# Mutating a nanobody against a Pinctada imbricata recombinase domain-containing protein

Target, a recombinase domain-containing protein from Pinctada imbricata: MRDNLMFYNIPEEHDENCSELIGTFMERNLKIPGAKDGVKIERAHRIGKRRRGGHRPIVAKFHSFQDREKVRSASKQLEGTDYGIGQQFPKAVQERRRILIDVMKRERARGKTCTLTVDRLYVNNELYAGPEVTWGKRQQ

Starting nanobody, numbered sequentially along its chain: QVQLVESGGGLVQAEGSLRLSCLVSGDDFEYYTLGWYRQAPGKQREFVARIYEDGNTQYADSVRGRFTISKDNSKKTLYLQMGSLQPEDTAVYYCRLFPKDAYWGQGTQVTVSS

Co-folded model of the target and the binder:
């Protein structure tokens, strides 16, 4: 999953090719010159069931982690648009993030600055190592 | 048709906290991308935060680390937990839903006093 990115709100088309949509998106919306040929996508597809509201996210697997990070770091180009790029989190990471989000809400209510990066929480720029991190690990 | 109703605004001292809520009417709440925007007096409306259907989030640089966006699918409610508030955060806050045609709420006033 570290080689994957999620792409949000790209309009769905009948008979679409997701790899081609992502290639065009990288060039036109992320402003990465030559990305269609230079950033190799191993596979891409929509996630979830067809629905009326919104557009299903596309998950794309990049051939290299370096290319994946180049694309992710270009996400600033989407500021002001309805598009988005995000990391795909495995279930275990999502569970850890839910625990850390609760800690983050508590610490922010106490006036602390908090940053959550994947499954690591920083409180006042220090890595949080409280019981919720160790508790979750010991309880599983 | 979708309706969005914000609540939870008010007057708060600097460094204080506030939680905004946005109740969303309509089908398919869990599949929408939802967000908060704000408009200070004399300024253009600006992005604050958004949450995608799978829980991934994005924040404006000016609020990263201080604000937390979240949602409750069963209550069809979007939240914005605002901490370490500063006078520069004073604005009308709007929730927004991202289908093809964007929907906006009426706004809720947040005033941060020094």
């Amino acid at each position: 999953m570290r080689d994957n990115l999620m792409f949000y709100n790209i309009p769905e088309e009948h008979d679409e090719n997701c790899s081609e949509l992502i290639g065009t998106f990288m060039e036109r919306n992320l402003k990465i010159p030559g990305a269609k040929d230079g950033v190799k996508i191993e596979r891409a597809h929509r996630i979830g069931k067809r629905r009326r509201g919104g557009h299903r996210p596309i998950v794309a697997k990049f051939h290299s982690f370096q290319d994946r990070e180049k694309v992710r770091s270009a996400s600033k180009q989407l500021e002001g648009t309805d598009y988005g790029i995000g990391q795909q989190f495995p279930k275990a990471v999502q569970e850890r993030r839910r625990i850390l989000i609760d800690v983050m809400k508590r610490e922010r209510a106490r006036g602390k600055t908090c940053t959550l990066t994947v499954d690591r929480l920083y409180v006042n720029n220090e890595l949080y190592a409280g019981p919720e991190v160790t508790w979750g690990k010991r309880q599983q | 048709q979708v309706q969005l109703v914000e609540s939870g605004g008010g007057l708060v001292q600097a460094e204080g906290s506030l939680r905004l809520s946005c109740l969303v009417s309509g089908d398919d709440f869990e599949y929408y991308t939802l967000g908060w925007y704000r408009q200070a007096p004399g300024k253009q409306r600006e992005f604050v935060a958004r949450i995608y259907e799978d829980g991934n989030t994005q924040y404006a640089d000016s609020v990263r680390g201080r604000f937390t966006i979240s949602k409750d699918n069963s209550k069809k409610t979007l939240y914005l937990q605002m901490g370490s508030l500063q006078p520069e955060d004073t604005a009308v806050y709007y929730c927004r839903l991202f289908p093809k045609d964007a929907y906006w709420g009426q706004g809720t006033q947040v005033t941060v006093s020094s």

All structures and binding outcomes here are computational estimates, and none has been measured.

1. Problem: What do the nanobody mutations Arg50Tyr and Phe98Tyr do? Solution: Predicted binding is much weaker, so the starting design remains the parent sequence. Arg50 in CDR2 normally hydrogen-bonds to the backbone of target Thr81, and Phe98 in CDR3 rests against target Asp82. The variant cannot be placed reliably, and neither mutation can be blamed alone.

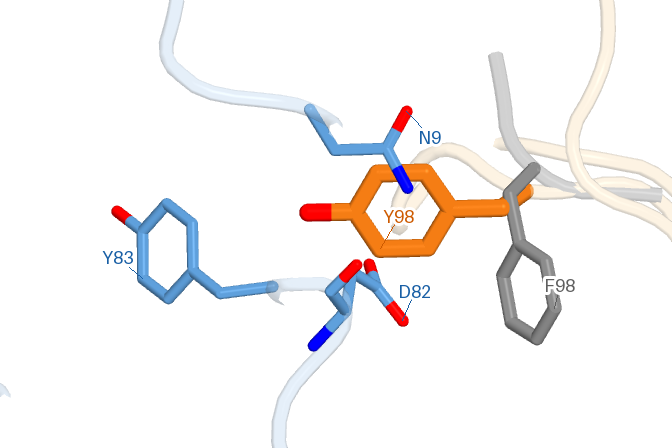
Phe98Tyr overlaid on the parent pose near target Asn9, Asp82 and Tyr83, with the old side chain gray, the new orange and target residues blue. Only one of the repeated predictions is pictured each time, with dashes for its possible hydrogen bonds; the text goes by what most predictions agree on, which may be fewer bonds.

2. Problem: How do Thr33Glu in CDR1 and Asp54Val in CDR2 fare? Solution: They are computed to be highly unfavorable and are dropped. The original residues hydrogen-bond to target Asn9 and Tyr8, respectively. No dependable pose emerges, but glutamate may be too long for the first bond, and valine's side chain cannot make the second.

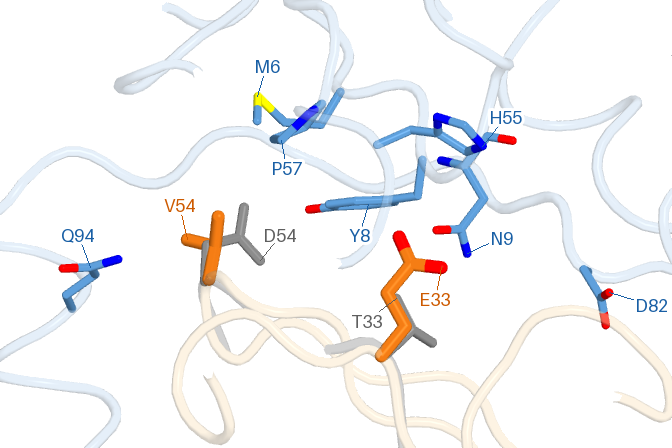
Asp54Val and Thr33Glu overlaid on the parent pose near target Tyr8 and Asn9.

3. Problem: What follows from Tyr31Asp, Tyr52Phe and Gly55Thr? Solution: Predicted affinity is higher, and this becomes the parent sequence. In CDR1, Asp31 keeps tyrosine's contact with target Arg51 and adds a salt bridge. In CDR2, Phe52 still lies against target Tyr8 and Gly84, while Thr55 grazes target Arg97. Elsewhere, Asp28 pairs with target Arg52, Phe47 meets target Glu79, and Arg50 bonds to the backbone of target Leu78. Charge pairing may contribute, although no mutation is isolated.

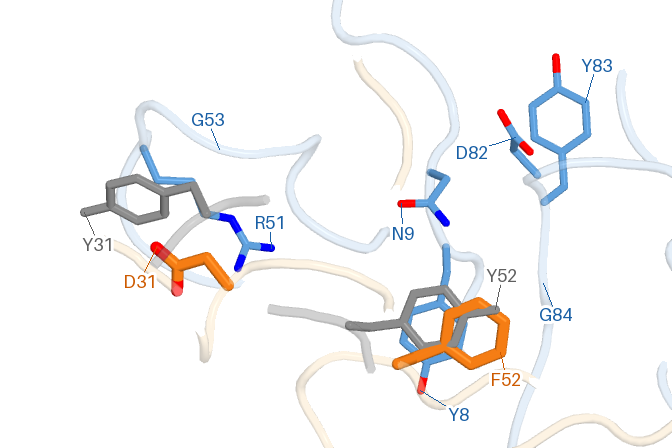
Tyr52Phe and Tyr31Asp with target Tyr8, Arg51 and Gly84.

4. Problem: What about Phe52Tyr, Asp54Leu and Tyr59Lys, all in CDR2? Solution: The variant is far less likely to bind, by the model, and is discarded. Its placement is uncertain. Tyr59 only brushes target Glu79, and the starting design accommodates Tyr52, so suspicion falls on losing Asp54's hydrogen bond to target Tyr8.

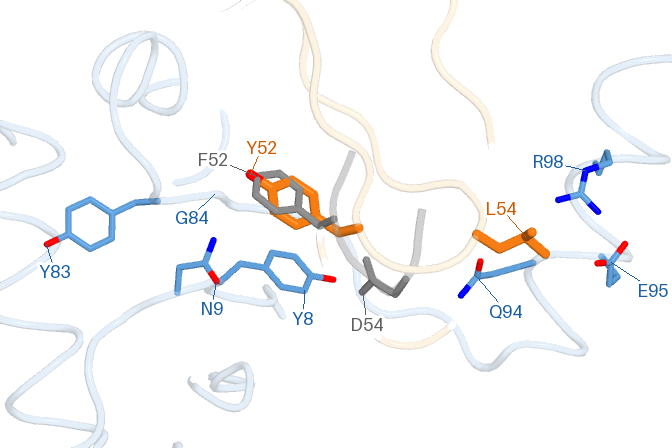
Phe52Tyr and Asp54Leu with target Tyr8, Tyr83 and Gly84.

5. Problem: What happens with Asp28Thr and Phe52Val? Solution: They are predicted to be very harmful, and the parent sequence stands. Threonine lacks the charge that pairs with target Arg52, and valine lacks the ring that meets target Tyr8 and Gly84. Either loss could matter, but there is no trustworthy structure to consult.

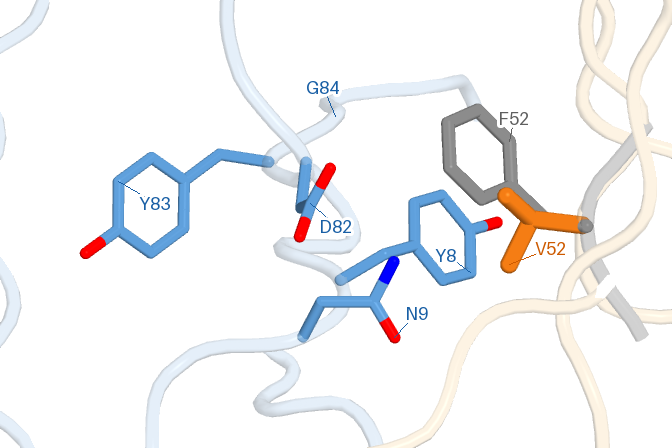
Phe52Val overlaid on the parent pose near target Tyr8 and Gly84.

6. Problem: How do Glu53Phe in CDR2 and Ala102Gly in CDR3 compare with the parent sequence? Solution: Predicted affinity is lower, so neither is kept. Phe53 touches target Tyr8, Arg51 and Pro57 but forfeits glutamate's salt bridge to that arginine. Although Arg50 gains a bond to the backbone of target Tyr83, Asp27 and Asp28 lose target Arg52, and Thr33 loses target Asn9. Position 102 makes no lasting contact either way, suggesting that extra packing does not repay the lost polar interactions.

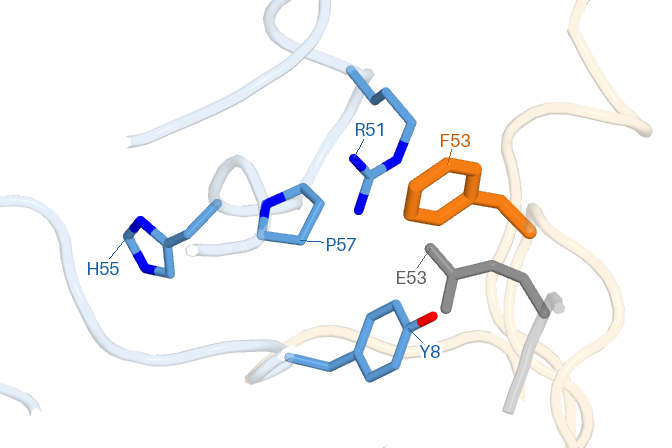
Glu53Phe with target Tyr8, Arg51 and Pro57.

7. Problem: What comes of Thr33Ile, Thr55Gly and Pro99Ser? Solution: Predicted binding is far weaker, and the set is dropped. Thr55 and CDR3's Pro99 only skim the target, whereas Thr33 hydrogen-bonds to target Asn9. Isoleucine's lack of a hydroxyl is a plausible cause, though the variant has no reliable pose.

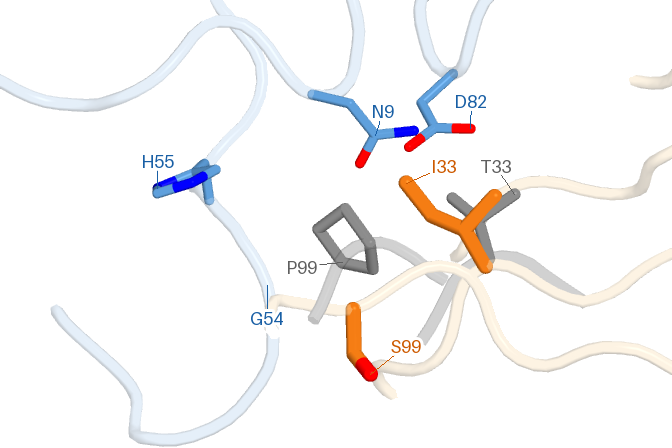
Pro99Ser and Thr33Ile overlaid on the parent pose near target Asn9, Gly54 and His55.

8. Problem: Where do Asp27Tyr, Asp54Asn and Thr55Asn lead? Solution: This round is computed to be strongly unfavorable, leaving the parent sequence unchanged. It removes CDR1's Asp27 salt bridge to target Arg52, neutralizes a partner of target Tyr8, and alters a glancing contact with target Arg97. Asparagine can still hydrogen-bond, so charge may matter, but the new contacts cannot be established.

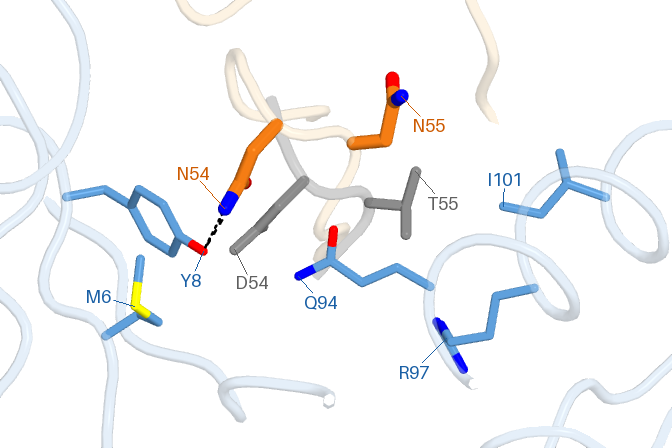
Asp54Asn and Thr55Asn with target Tyr8, Gln94 and Arg97.

9. Problem: What is the effect of Asp27Thr with Phe52Tyr? Solution: Predicted binding is much stronger, making this the parent sequence. Tyr52 keeps the ring contacts with target Tyr8 and Gly84 and adds a hydrogen bond to the backbone of target Tyr83, presumably through its hydroxyl. Positions 27 and 28 give up their salt bridges to target Arg52, and Asn56 leaves target Gly86. Meanwhile, Asp31 and Lys100 gain bonds to the backbones of target Gly54 and Arg51, respectively, and Pro99 settles against target Asn9. The loops appear to reseat, and both mutations may contribute.

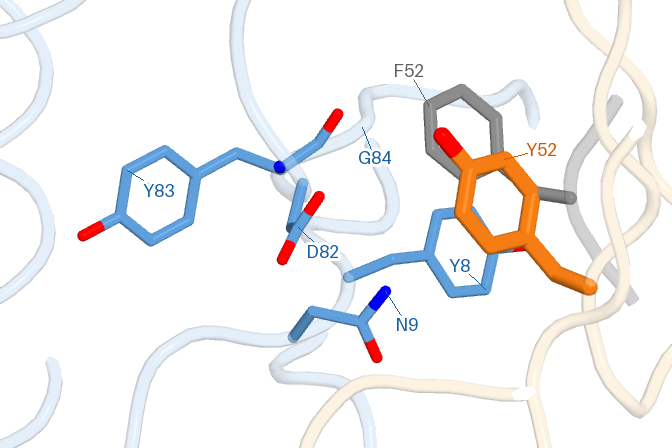
Phe52Tyr with target Tyr8, Tyr83 and Gly84.

10. Problem: What do Tyr32Pro in CDR1 and Phe98Leu in CDR3 bring? Solution: They are predicted to be harmful and are not retained. Leu98 still touches target Asp82, which gains bonds from nanobody Tyr37 and Arg50. However, Pro32 loses tyrosine's contact with target Gly53, and its neighbors lose their hydrogen bonds to target Gly54 and Asn9. Proline's constrained backbone may distort CDR1.

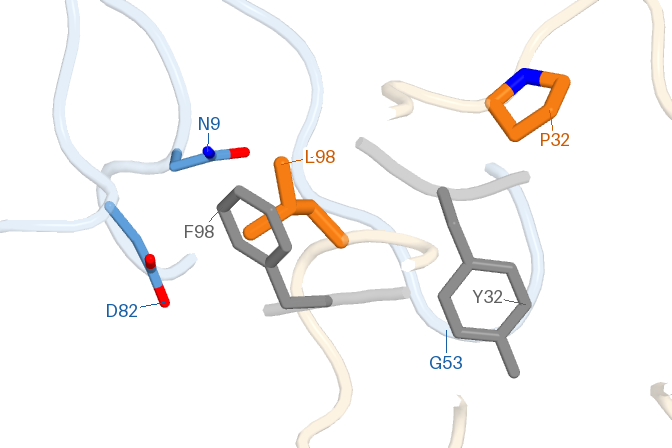
Phe98Leu and Tyr32Pro with target Asn9, Gly53 and Asp82.

11. Problem: How do Asp31Tyr, Tyr52Phe and Pro99Ser perform? Solution: Predicted affinity is much lower, so the parent sequence stays. Tyr31 still lies against target Arg51, but its backbone now bonds there instead of to target Gly54. Phe52 loses the bond to target Tyr83, and Ser99 gives up proline's packing against target Asn9 and Gly54. Tyr32 gains contact with that glycine, while Lys100 loses its bond to target Arg51. Several losses probably add up.

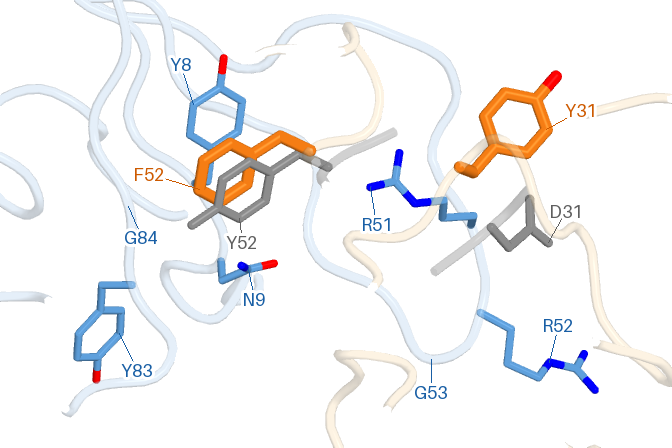
Tyr52Phe and Asp31Tyr with target Tyr8, Arg51 and Tyr83.

12. Problem: What if Tyr52Phe comes with Lys100Thr? Solution: The pair is computed to be very unfavorable and is set aside. Lys100 in CDR3 hydrogen-bonds to the target backbone at Arg51, Gly53 and Gly54, whereas the shorter threonine merely touches target Gly53. The bonds from position 52 to target Tyr83 and from Asp31 to target Gly54 also disappear. Both lysine's reach and tyrosine's hydroxyl may matter.

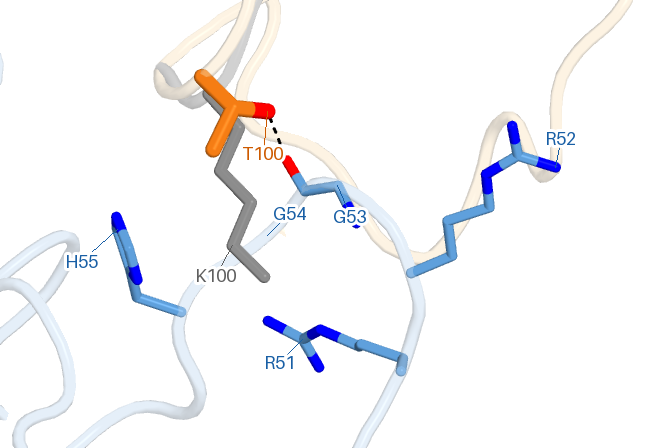
Lys100Thr with target Arg51, Gly53, Gly54 and His55.

13. Problem: What results from Asp31His, Glu53Tyr and Gln58Arg? Solution: By the model, this variant is much less likely to bind, and it is dropped. In the parent sequence, both acids sit against target Arg51, and CDR2's Gln58 bonds to the backbone of target Ser75. Removing negative charge beside an arginine may be costly, though no convincing pose supports that inference.

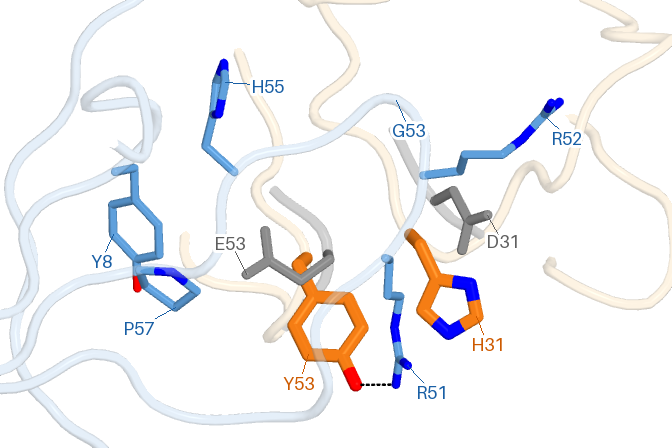
Glu53Tyr and Asp31His with target Arg51, Gly53 and Pro57.

14. Problem: How does the design respond to Tyr32Gly and Tyr52Asn? Solution: Predicted affinity is far lower, and neither carries forward. The mutations remove rings that lie against target Gly53, Tyr8 and Gly84. The complex cannot be modelled with confidence, but smaller residues probably cover these surfaces poorly.

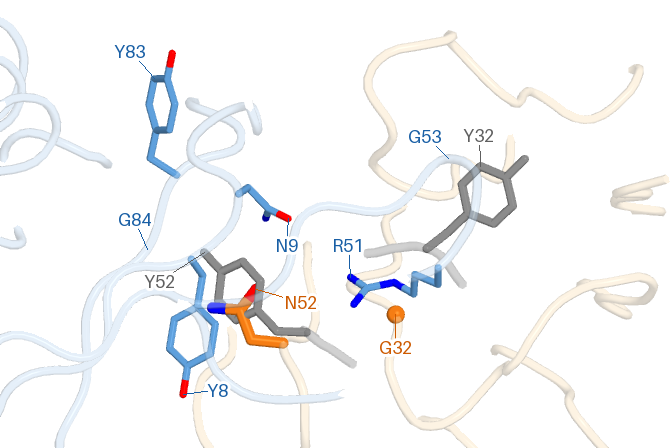
Tyr52Asn and Tyr32Gly with target Tyr8, Gly53 and Gly84.

15. Problem: What do Arg50Asp and Lys100Arg change? Solution: They are predicted to be highly harmful, and the parent sequence holds. Arg50 bonds to the backbones of target Leu78 and Thr81, a role that short, acidic aspartate seems unlikely to fill. Arg100 preserves lysine's charge but may fit the target's Arg51 to His55 loop differently. Without a dependable pose, the cause remains open.

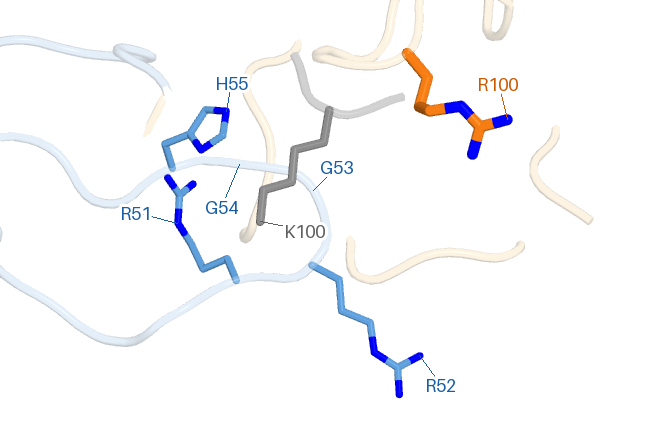
Lys100Arg overlaid on the parent pose near target Arg51, Gly53 and Gly54.

The best design comes from round 9 and differs from the start by Asp27Thr, Tyr31Asp and Gly55Thr. Its predicted binding is much stronger than the starting design's, with moderate confidence in the interface.

Final sequence: QVQLVESGGGLVQAEGSLRLSCLVSGTDFEDYTLGWYRQAPGKQREFVARIYEDTNTQYADSVRGRFTISKDNSKKTLYLQMGSLQPEDTAVYYCRLFPKDAYWGQGTQVTVSS

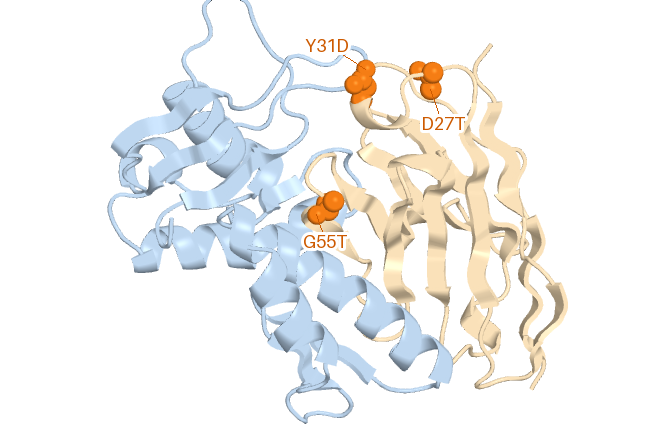
The final complex, with the target pale blue, the nanobody pale orange and the side chains that differ from the start as orange spheres.

The predictions favor an aromatic ring at nanobody position 52 against target Tyr8 and Gly84. In the final setting this is a tyrosine that also bonds to target Tyr83, although phenylalanine is tolerated in round 3. They also favor acidic Asp31 and Glu53 beside target Arg51, with Tyr32, Pro99 and the long Lys100 along the target's Gly53 and Gly54. Hydrogen bonds come from Thr33 to target Asn9, from Asp54 and Asn56 to target Tyr8, and from Arg50 to the target backbone. Arg96 and Phe98 meet target Asp82, and framework contacts with target Lys105 and Arg108 are present but untested.

The predictions argue against shrinking the rings at 32 and 52, removing the acid at 53 or 54, and replacing Thr33, Arg50 or Lys100. Because every round combines mutations, each of these preferences remains an inference.